Reading side-chain changes in an antibody against a Streptomyces Big-1 domain protein

The starting design is an antibody Fv modelled against the strands and neighbouring loops of a Big-1 domain-containing protein from Streptomyces. All structures and outcomes here come from computation, and none has been checked by experiment.

Target sequence: MTYTMEALSGNGQGVERGERFAPLVVRLVSEEDGNPVGGAVVSYFVDDSQGTGTDFHGGSPVRVTSTIDGTATTDVPLVAGDSAGQVTIRVTADSANCTLKLTVR

Starting design: VH: QVQLVQSGAEVKKPGSSVKVSCKASGYTFNNDIINWVRQAPGQGLEYLGIIIVIFDFTNYNEKFKGRVTITADKSTSTAYMELSSLRSEDTAVYYCARISVDKDANSDDDFVWGQGTMVTVSS VL: DVVMTQSPLSLPVTLGQPASISCRSSQSLVQSNGHTMLYWFQQRPGQSPRRLIYQASNRASGVPDRFSGSGSGTDFTLKISRVEAEDVGVYYCMQTKTLRITFGQGTKLEIK

Predicted complex (target, then binder):
Amino acid sequence: MTYTMEALSGNGQGVERGERFAPLVVRLVSEEDGNPVGGAVVSYFVDDSQGTGTDFHGGSPVRVTSTIDGTATTDVPLVAGDSAGQVTIRVTADSANCTLKLTVR
Amino acid sequence: QVQLVQSGAEVKKPGSSVKVSCKASGYTFNNDIINWVRQAPGQGLEYLGIIIVIFDFTNYNEKFKGRVTITADKSTSTAYMELSSLRSEDTAVYYCARISVDKDANSDDDFVWGQGTMVTVSS
Amino acid sequence: DVVMTQSPLSLPVTLGQPASISCRSSQSLVQSNGHTMLYWFQQRPGQSPRRLIYQASNRASGVPDRFSGSGSGTDFTLKISRVEAEDVGVYYCMQTKTLRITFGQGTKLEIK
Repeated sequence: MTYTMEALSGNGQGVERGERFAPLVVRLVSEEDGNPVGGAVVSYFVDDSQGTGTDFHGGSPVRVTSTIDGTATTDVPLVAGDSAGQVTIRVTADSANCTLKLTVR
Repeated sequence: QVQLVQSGAEVKKPGSSVKVSCKASGYTFNNDIINWVRQAPGQGLEYLGIIIVIFDFTNYNEKFKGRVTITADKSTSTAYMELSSLRSEDTAVYYCARISVDKDANSDDDFVWGQGTMVTVSS
Repeated sequence: DVVMTQSPLSLPVTLGQPASISCRSSQSLVQSNGHTMLYWFQQRPGQSPRRLIYQASNRASGVPDRFSGSGSGTDFTLKISRVEAEDVGVYYCMQTKTLRITFGQGTKLEIK
């Protein structure tokens, strides 16, 4: 079974240091029939190569289950760190993946 | 079922480098997070770093960030850890370990240790 | 980093008697999907670590039922109901909730 994943909400956000990003939303669909994929485990990993100090409160990665409409939404806050820079959020579900680019100002 | 087989023991001189391989036999290597951990004689376990294979994304312990490089070759299902500028205190058993990005704990498949690679650094 | 603290670090036990090892984490190990990401490992002398307990309380395949794990949140316990000679070794707790895995200091179990 082959899925595709797209970012629906939250990509491109910028927030001030110490502030919370809005939830990150992705959607899974089957490549075979285009139907949404519910019940899949979706994992959000923080790639903080620029050292902003950004992470999910309570730990990374965050894992959530896609709903029947194929969407997955982060359910813990993602908190900007103390240093300005870009943060990449890498999202996986089975073989499907996407990335979101965020900014700490 | 993921099995991790590491390369054999090595004896190295100070100042040299070592590259340890970790071959996975599972078909899901792209979905793996490969961890590297070491254990000096009589000591506890120490994190070196990870690679999330599908993203070619690495994270390193700051203690080793300037000396450790972790890579993966998807075509051979093999991860590598290279440690440079070796010192006598780098003498340890080096382990790779796999954790599934899919997370559901199946006790035999979700966290798997390699057998370990002894690296001895001496004159 | 999630700090894992084991006690005791040295545990001499009379053969056939129970043993108990504590592990405390600096933050909750419960992931948003409800799983508790805590493992217990046994390391016999000269061997790689052997999985004992996953998700705080589940025994790994092939592990004798005298081993049990309990706890939730930040406080965890590994128990051995009757220590046998082959149980000698070092026991570690480990968390996998965060990307950087972290370990307890180890508890050396010896027969006195």

HC and LC mark the binder's heavy and light chains, each numbered sequentially. HC I33, HC I52, HC V101 and LC L99 gather around target F45. HC F55 lies against target R90, T92 and N97, and HC F57 against target D47. Target R63 meets HC K103, LC Q31 and LC S32. Each mutant is built on and compared with the incumbent, the best design so far.

1. HC F57 rests on target D47, while LC K97 grazes target S60 and P61. What does HC F57→N + LC K97→T do? Prediction: binding weakens greatly, and the start remains the incumbent. The mutant cannot be placed reliably, so its contacts are unknown. Losing the aromatic surface is a plausible cost, though the two changes cannot be separated.

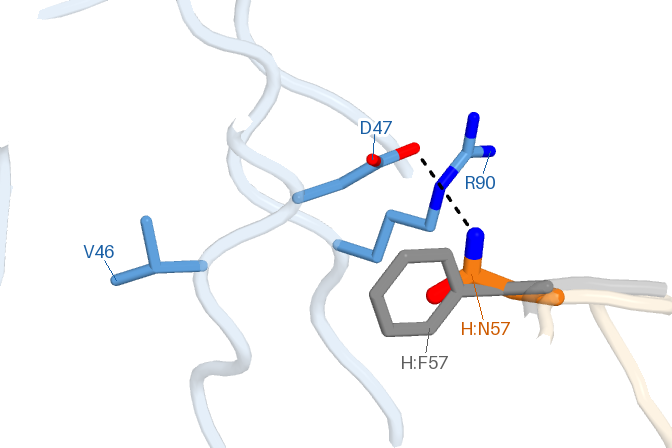
HC F57→N near target V46, D47 and R90, with the old side chain gray, the new one orange and target residues blue. Dashes in these pictures mark polar contacts in a single prediction; the text goes by what most predictions agree on, which may be fewer bonds.

2. What follows from HC N31→L + HC I52→R + HC D102→G, where the asparagine brushes target D94 and S95, the isoleucine touches target F45, and the aspartate sits near the like-charged target D94? Prediction: the set is strongly deleterious, with no dependable binding geometry. Any relief of repulsion may be outweighed by a long, charged arginine in the nonpolar cluster.

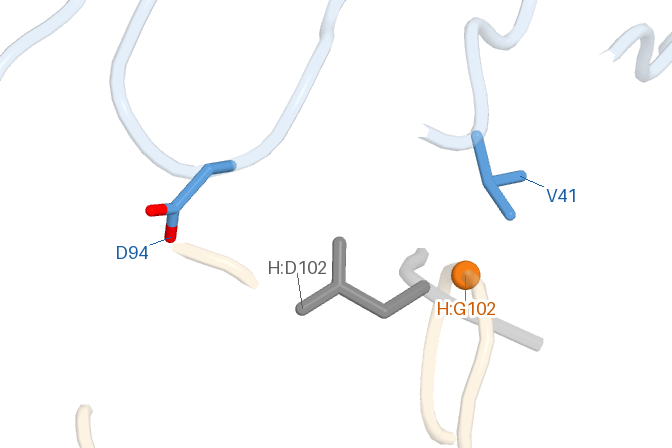
HC D102→G near target V41 and D94, overlaid on the incumbent's pose.

3. HC I54 only skims target T92, S95 and N97, as LC Q27 does target G58. How does HC I54→T + LC Q27→T fare? Prediction: much weaker binding, and no clear placement on the target. Such light contacts do not explain so large a loss.

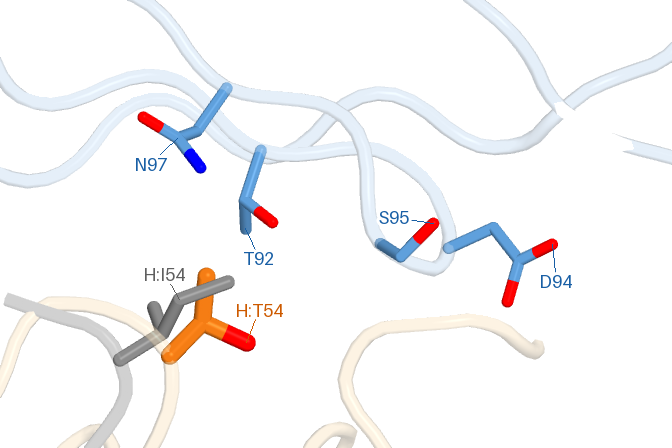
HC I54→T beside target T92, D94, S95 and N97.

4. HC V101 touches target F45 and hydrogen-bonds through its backbone to target S43, while LC Q27 skims target G58. What about HC V101→H + LC Q27→N? Prediction: this pair is highly deleterious and leaves the pose uncertain. A larger, more polar histidine may fit poorly where valine holds the backbone close to the target.

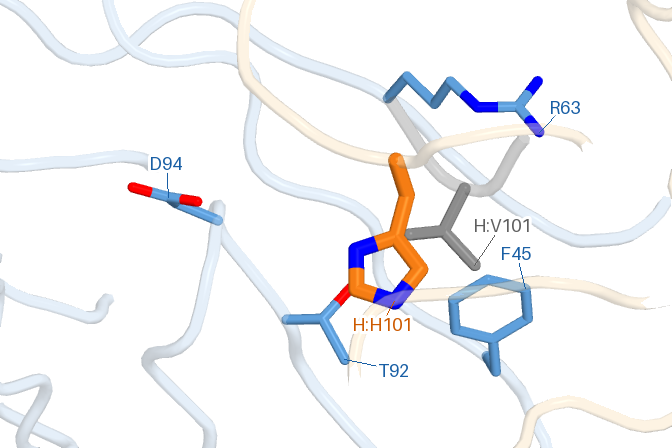
HC V101→H among target F45, R63, T92 and D94.

5. What is the effect of HC F57→Y + LC N33→D + LC K97→V, which alters the ring on target D47 and faint contacts with target R63, S60 and P61? Prediction: binding weakens sharply. An aspartate might complement target R63, but no trustworthy pose supports that pairing, and any of the changes could be responsible.

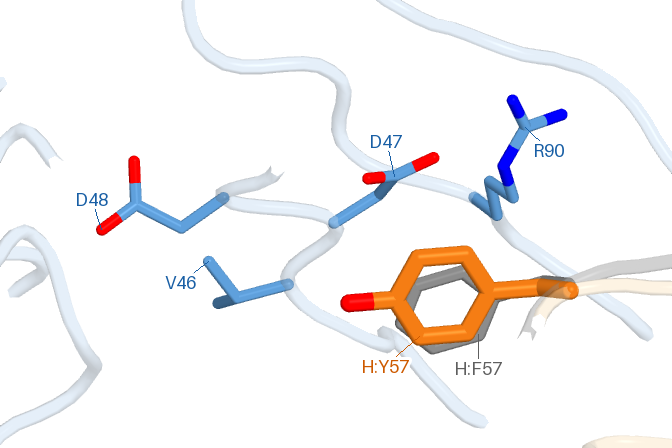
HC F57→Y near target V46, D47, D48 and R90.

6. HC F57 lies on target D47, and LC S32 hydrogen-bonds to the backbone of target R63. How does HC F57→E + LC S32→Q compare? Prediction: it is severely deleterious, with contacts unresolved. Glutamate could repel target D47, and glutamine may be too long to reproduce the serine's bond.

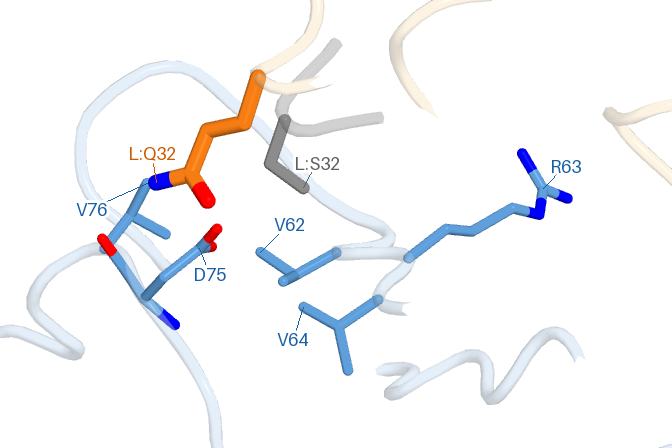
LC S32→Q near target V62, R63, V64 and D75, superimposed on the incumbent's pose.

7. HC I54 and HC F55 both reach target T92 and N97, the former only lightly, and HC V101 meets target S43 and F45. What happens with HC I54→D + HC F55→Y + HC V101→Q? Prediction: binding is far weaker, and no reliable complex emerges. All three side chains become more polar, which probably makes them costlier to bury.

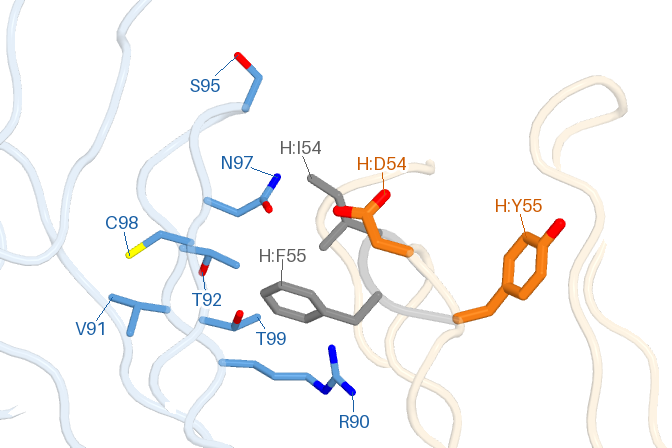
HC F55→Y + HC I54→D near target R90, T92, S95 and N97, overlaid on the incumbent's pose.

8. HC F55 covers target R90, T92 and N97, HC S100 has no lasting contact, and LC S32 bonds to the target R63 backbone. Where does HC F55→L + HC S100→A + LC S32→E lead? Prediction: to a strongly deleterious result and an unsettled pose. Leucine may not replace a flat ring, or the loss may come from either serine.

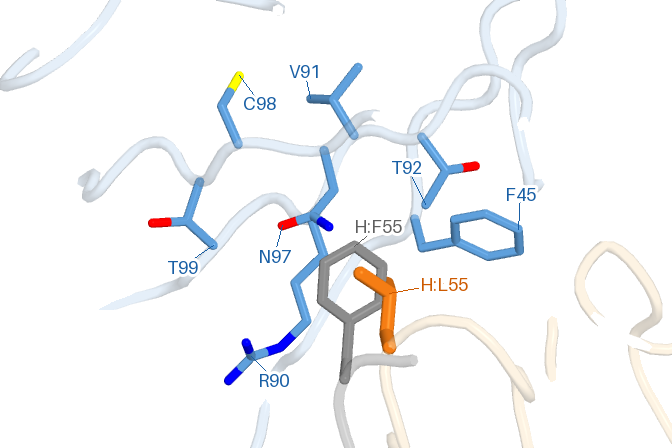
HC F55→L with target F45, R90, T92 and N97.

9. LC L99 touches target F45 and pairs backbones with target S60, while HC F57 and LC S32 meet target D47 and R63, respectively. What of HC F57→N + LC S32→T + LC L99→T? Prediction: binding weakens greatly, with no credible placement. HC F57→N also appears in mutant 1, making it a suspect without isolating it.

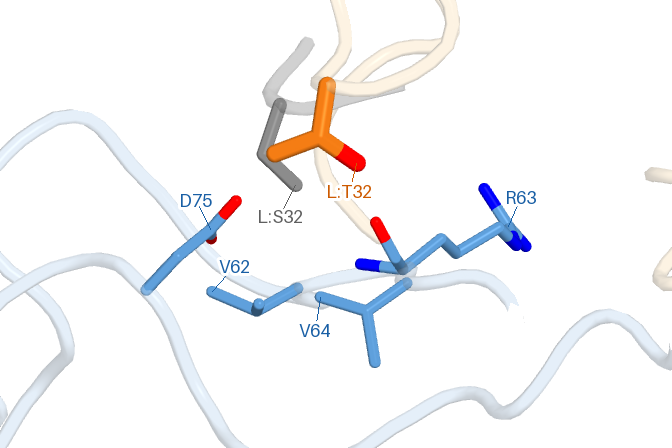
LC S32→T near target V62, R63, V64 and D75, set on the incumbent's pose.

10. HC F55 lies across target R90, T92 and N97. What does HC F55→D do alone? Prediction: this single change is highly deleterious and leaves no dependable pose. Although aspartate could in principle pair with target R90, the patch appears to need the ring's broad surface more than an opposite charge.

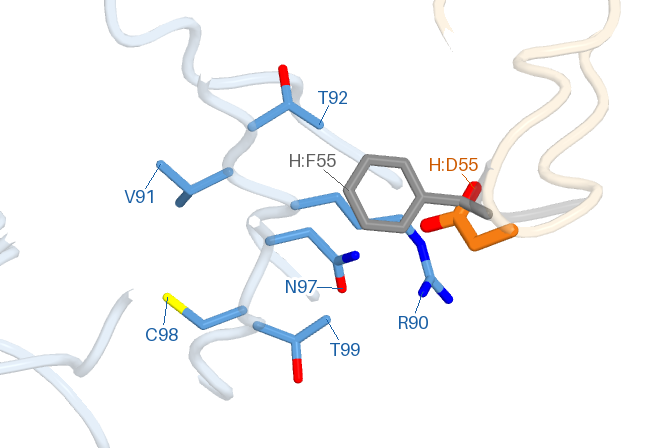
HC F55→D against target R90, V91, T92 and N97, overlaid on the incumbent's pose.

11. How does HC N31→K + HC F55→W + HC F57→K fare, replacing a light touch on target D94 and S95 and the rings on target R90 and D47? Prediction: much weaker binding, with the geometry undetermined. Both lysines have target acids nearby, but the bulkier tryptophan or the missing ring at HC 57 may outweigh any attraction.

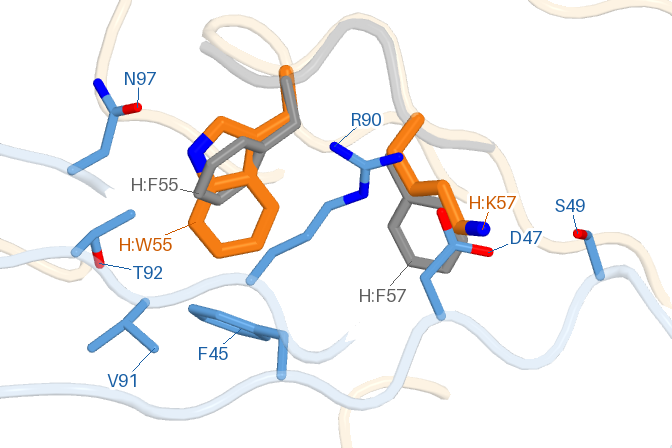
HC F55→W + HC F57→K near target F45, D47, R90 and N97, superimposed on the incumbent's pose.

12. HC F57→Y adds a hydroxyl to the ring on target D47. What is its effect by itself? Prediction: it is strongly deleterious, and the mutant has no reliable placement. The site may lack room or a bonding partner for the hydroxyl. This change could suffice to explain mutant 5.

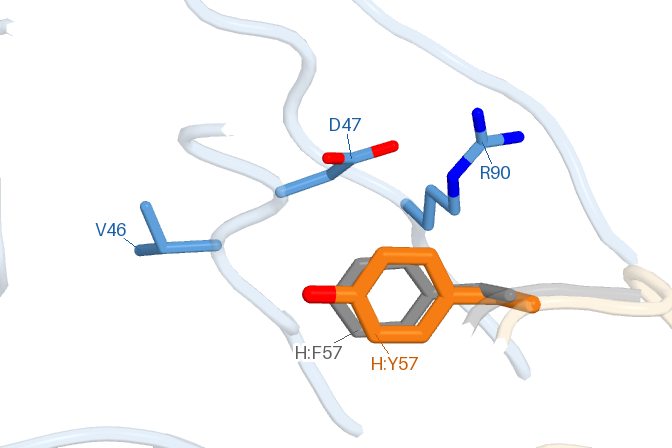
HC F57→Y beside target V46, D47 and R90.

13. HC F55 rests on target R90, T92 and N97, LC N33 grazes target R63, and LC K97 grazes target S60 and P61. What comes of HC F55→I + LC N33→L + LC K97→R? Prediction: binding weakens sharply, with no clear pose, so the start is still the incumbent. Every replacement of HC F55 accompanies a large loss, suggesting that its shape matters, though the LC changes may contribute.

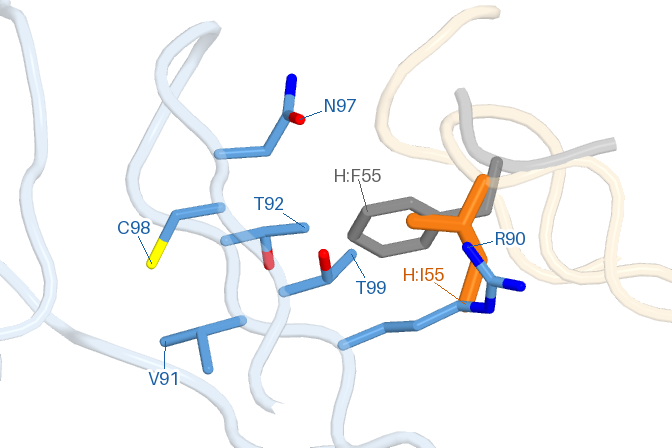
HC F55→I near target R90, V91, T92 and N97, set on the incumbent's pose.

14. HC K103 lies against target R63. What does HC K103→G do? Prediction: it is strongly beneficial, and this mutant becomes the incumbent. Glycine hardly reaches target R63, but the backbone of neighbouring HC D102 now hydrogen-bonds to that arginine, and its acid no longer sits close to target D94. Removing the lysine probably relieves repulsion between positive charges, while glycine's flexibility may let the loop settle.

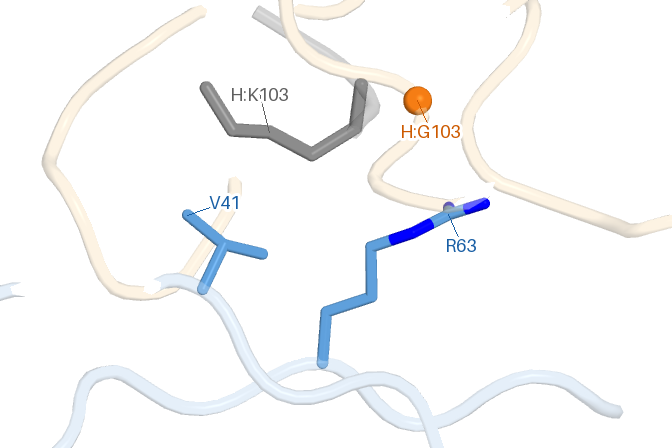
HC K103→G with target V41 and R63.

15. HC I52 touches target F45, HC D102 rests on target V41 and bonds to target R63, and HC G103 skims that arginine. How does HC I52→V + HC D102→S + HC G103→K compare? Prediction: binding is far weaker, and the incumbent stays. Valine still meets target F45, serine lies on target D94, and lysine finds no steady partner. HC F57 gains target F45 and R90, and LC L99 gains target P61, but HC V101 loses a backbone hydrogen bond to target R63. Restoring the lysine is the likeliest cause, given mutant 14.

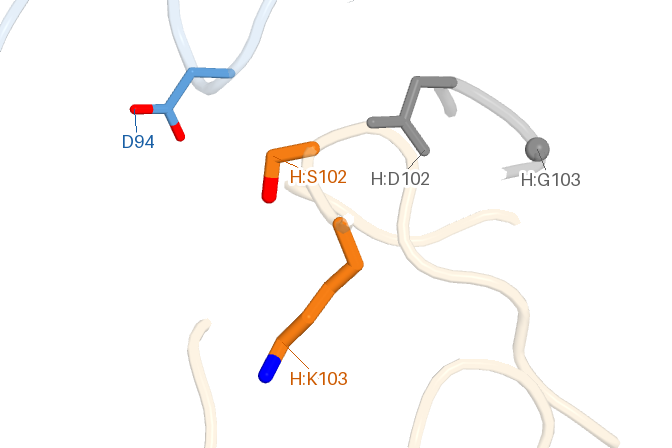
HC D102→S + HC G103→K near target D94, with the incumbent overlaid on the mutant's pose.

16. In the incumbent, HC N31 hydrogen-bonds to target D94 and touches target S95, HC D32 has no stable contact, and HC I52 meets target F45. What about HC N31→L + HC D32→S + HC I52→V? Prediction: binding strengthens, and all three changes carry forward. Leucine lies along target D94 and S95, serine stays out of contact, and valine keeps target F45. HC F57 also reaches target F45, as in mutant 15, so the smaller valine may make room for the ring. No single change can be credited.

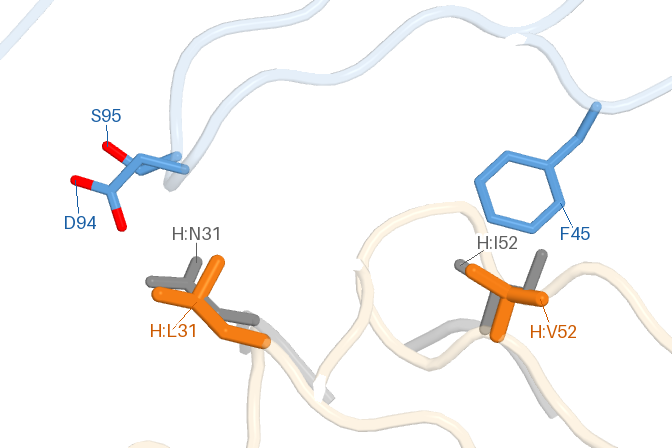
HC N31→L + HC I52→V with target F45, D94 and S95.

17. HC I99 makes no lasting target contact, while LC L99 touches target F45 and pairs backbones with target S60. What follows from HC I99→S + LC L99→D? Prediction: the pair is beneficial and joins the incumbent. Aspartate keeps the backbone bond and rests on target P61 instead of F45. Serine remains out of contact, and LC Q27 loses a hydrogen bond to the target G58 backbone. These contacts do not explain the gain or show which change supplies it.

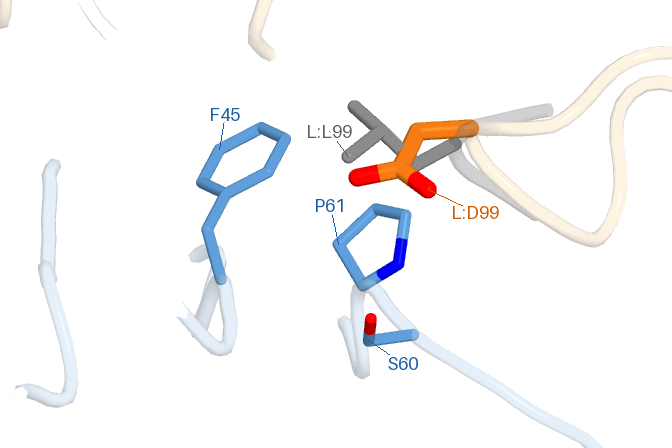
LC L99→D beside target F45, S60 and P61.

The best design overall is mutant 17, carrying HC N31→L + HC D32→S + HC I52→V + HC I99→S + HC K103→G + LC L99→D. Its interface is confidently modelled, and together these changes are predicted to strengthen binding greatly over the start.

Final design: VH: QVQLVQSGAEVKKPGSSVKVSCKASGYTFNLSIINWVRQAPGQGLEYLGIIVVIFDFTNYNEKFKGRVTITADKSTSTAYMELSSLRSEDTAVYYCARSSVDGDANSDDDFVWGQGTMVTVSS VL: DVVMTQSPLSLPVTLGQPASISCRSSQSLVQSNGHTMLYWFQQRPGQSPRRLIYQASNRASGVPDRFSGSGSGTDFTLKISRVEAEDVGVYYCMQTKTDRITFGQGTKLEIK

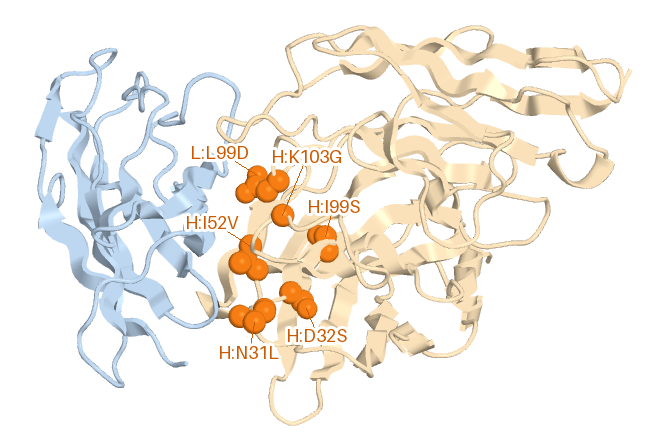
The final complex, with the target pale blue, the binder pale orange and side chains that differ from the start as orange spheres.

For this target, the predictions favor a nonpolar cluster around target F45, formed by HC I33, HC V52, HC F57 and HC V101. They favor phenylalanine at HC 55, over target R90, V91, T92 and N97, and at HC 57, which also meets target D47 and R90. Aspartate at HC 55 and tyrosine at HC 57 are each predicted to be strongly deleterious alone, and the other replacements tried there appear only in losing combinations.

Near target R63, the predictions favor glycine over lysine at HC 103, with the backbones of HC V101 and HC D102 bonding to the arginine. Along the target loop from G58 to P61, the backbone pairing of LC 99 with target S60 persists with leucine or aspartate. That aspartate, and leucine at HC 31 over target D94 and S95, are supported only as parts of combinations. The predictions argue against positive charge beside target R63 and, less conclusively, against large polar side chains at HC 52 and HC 101.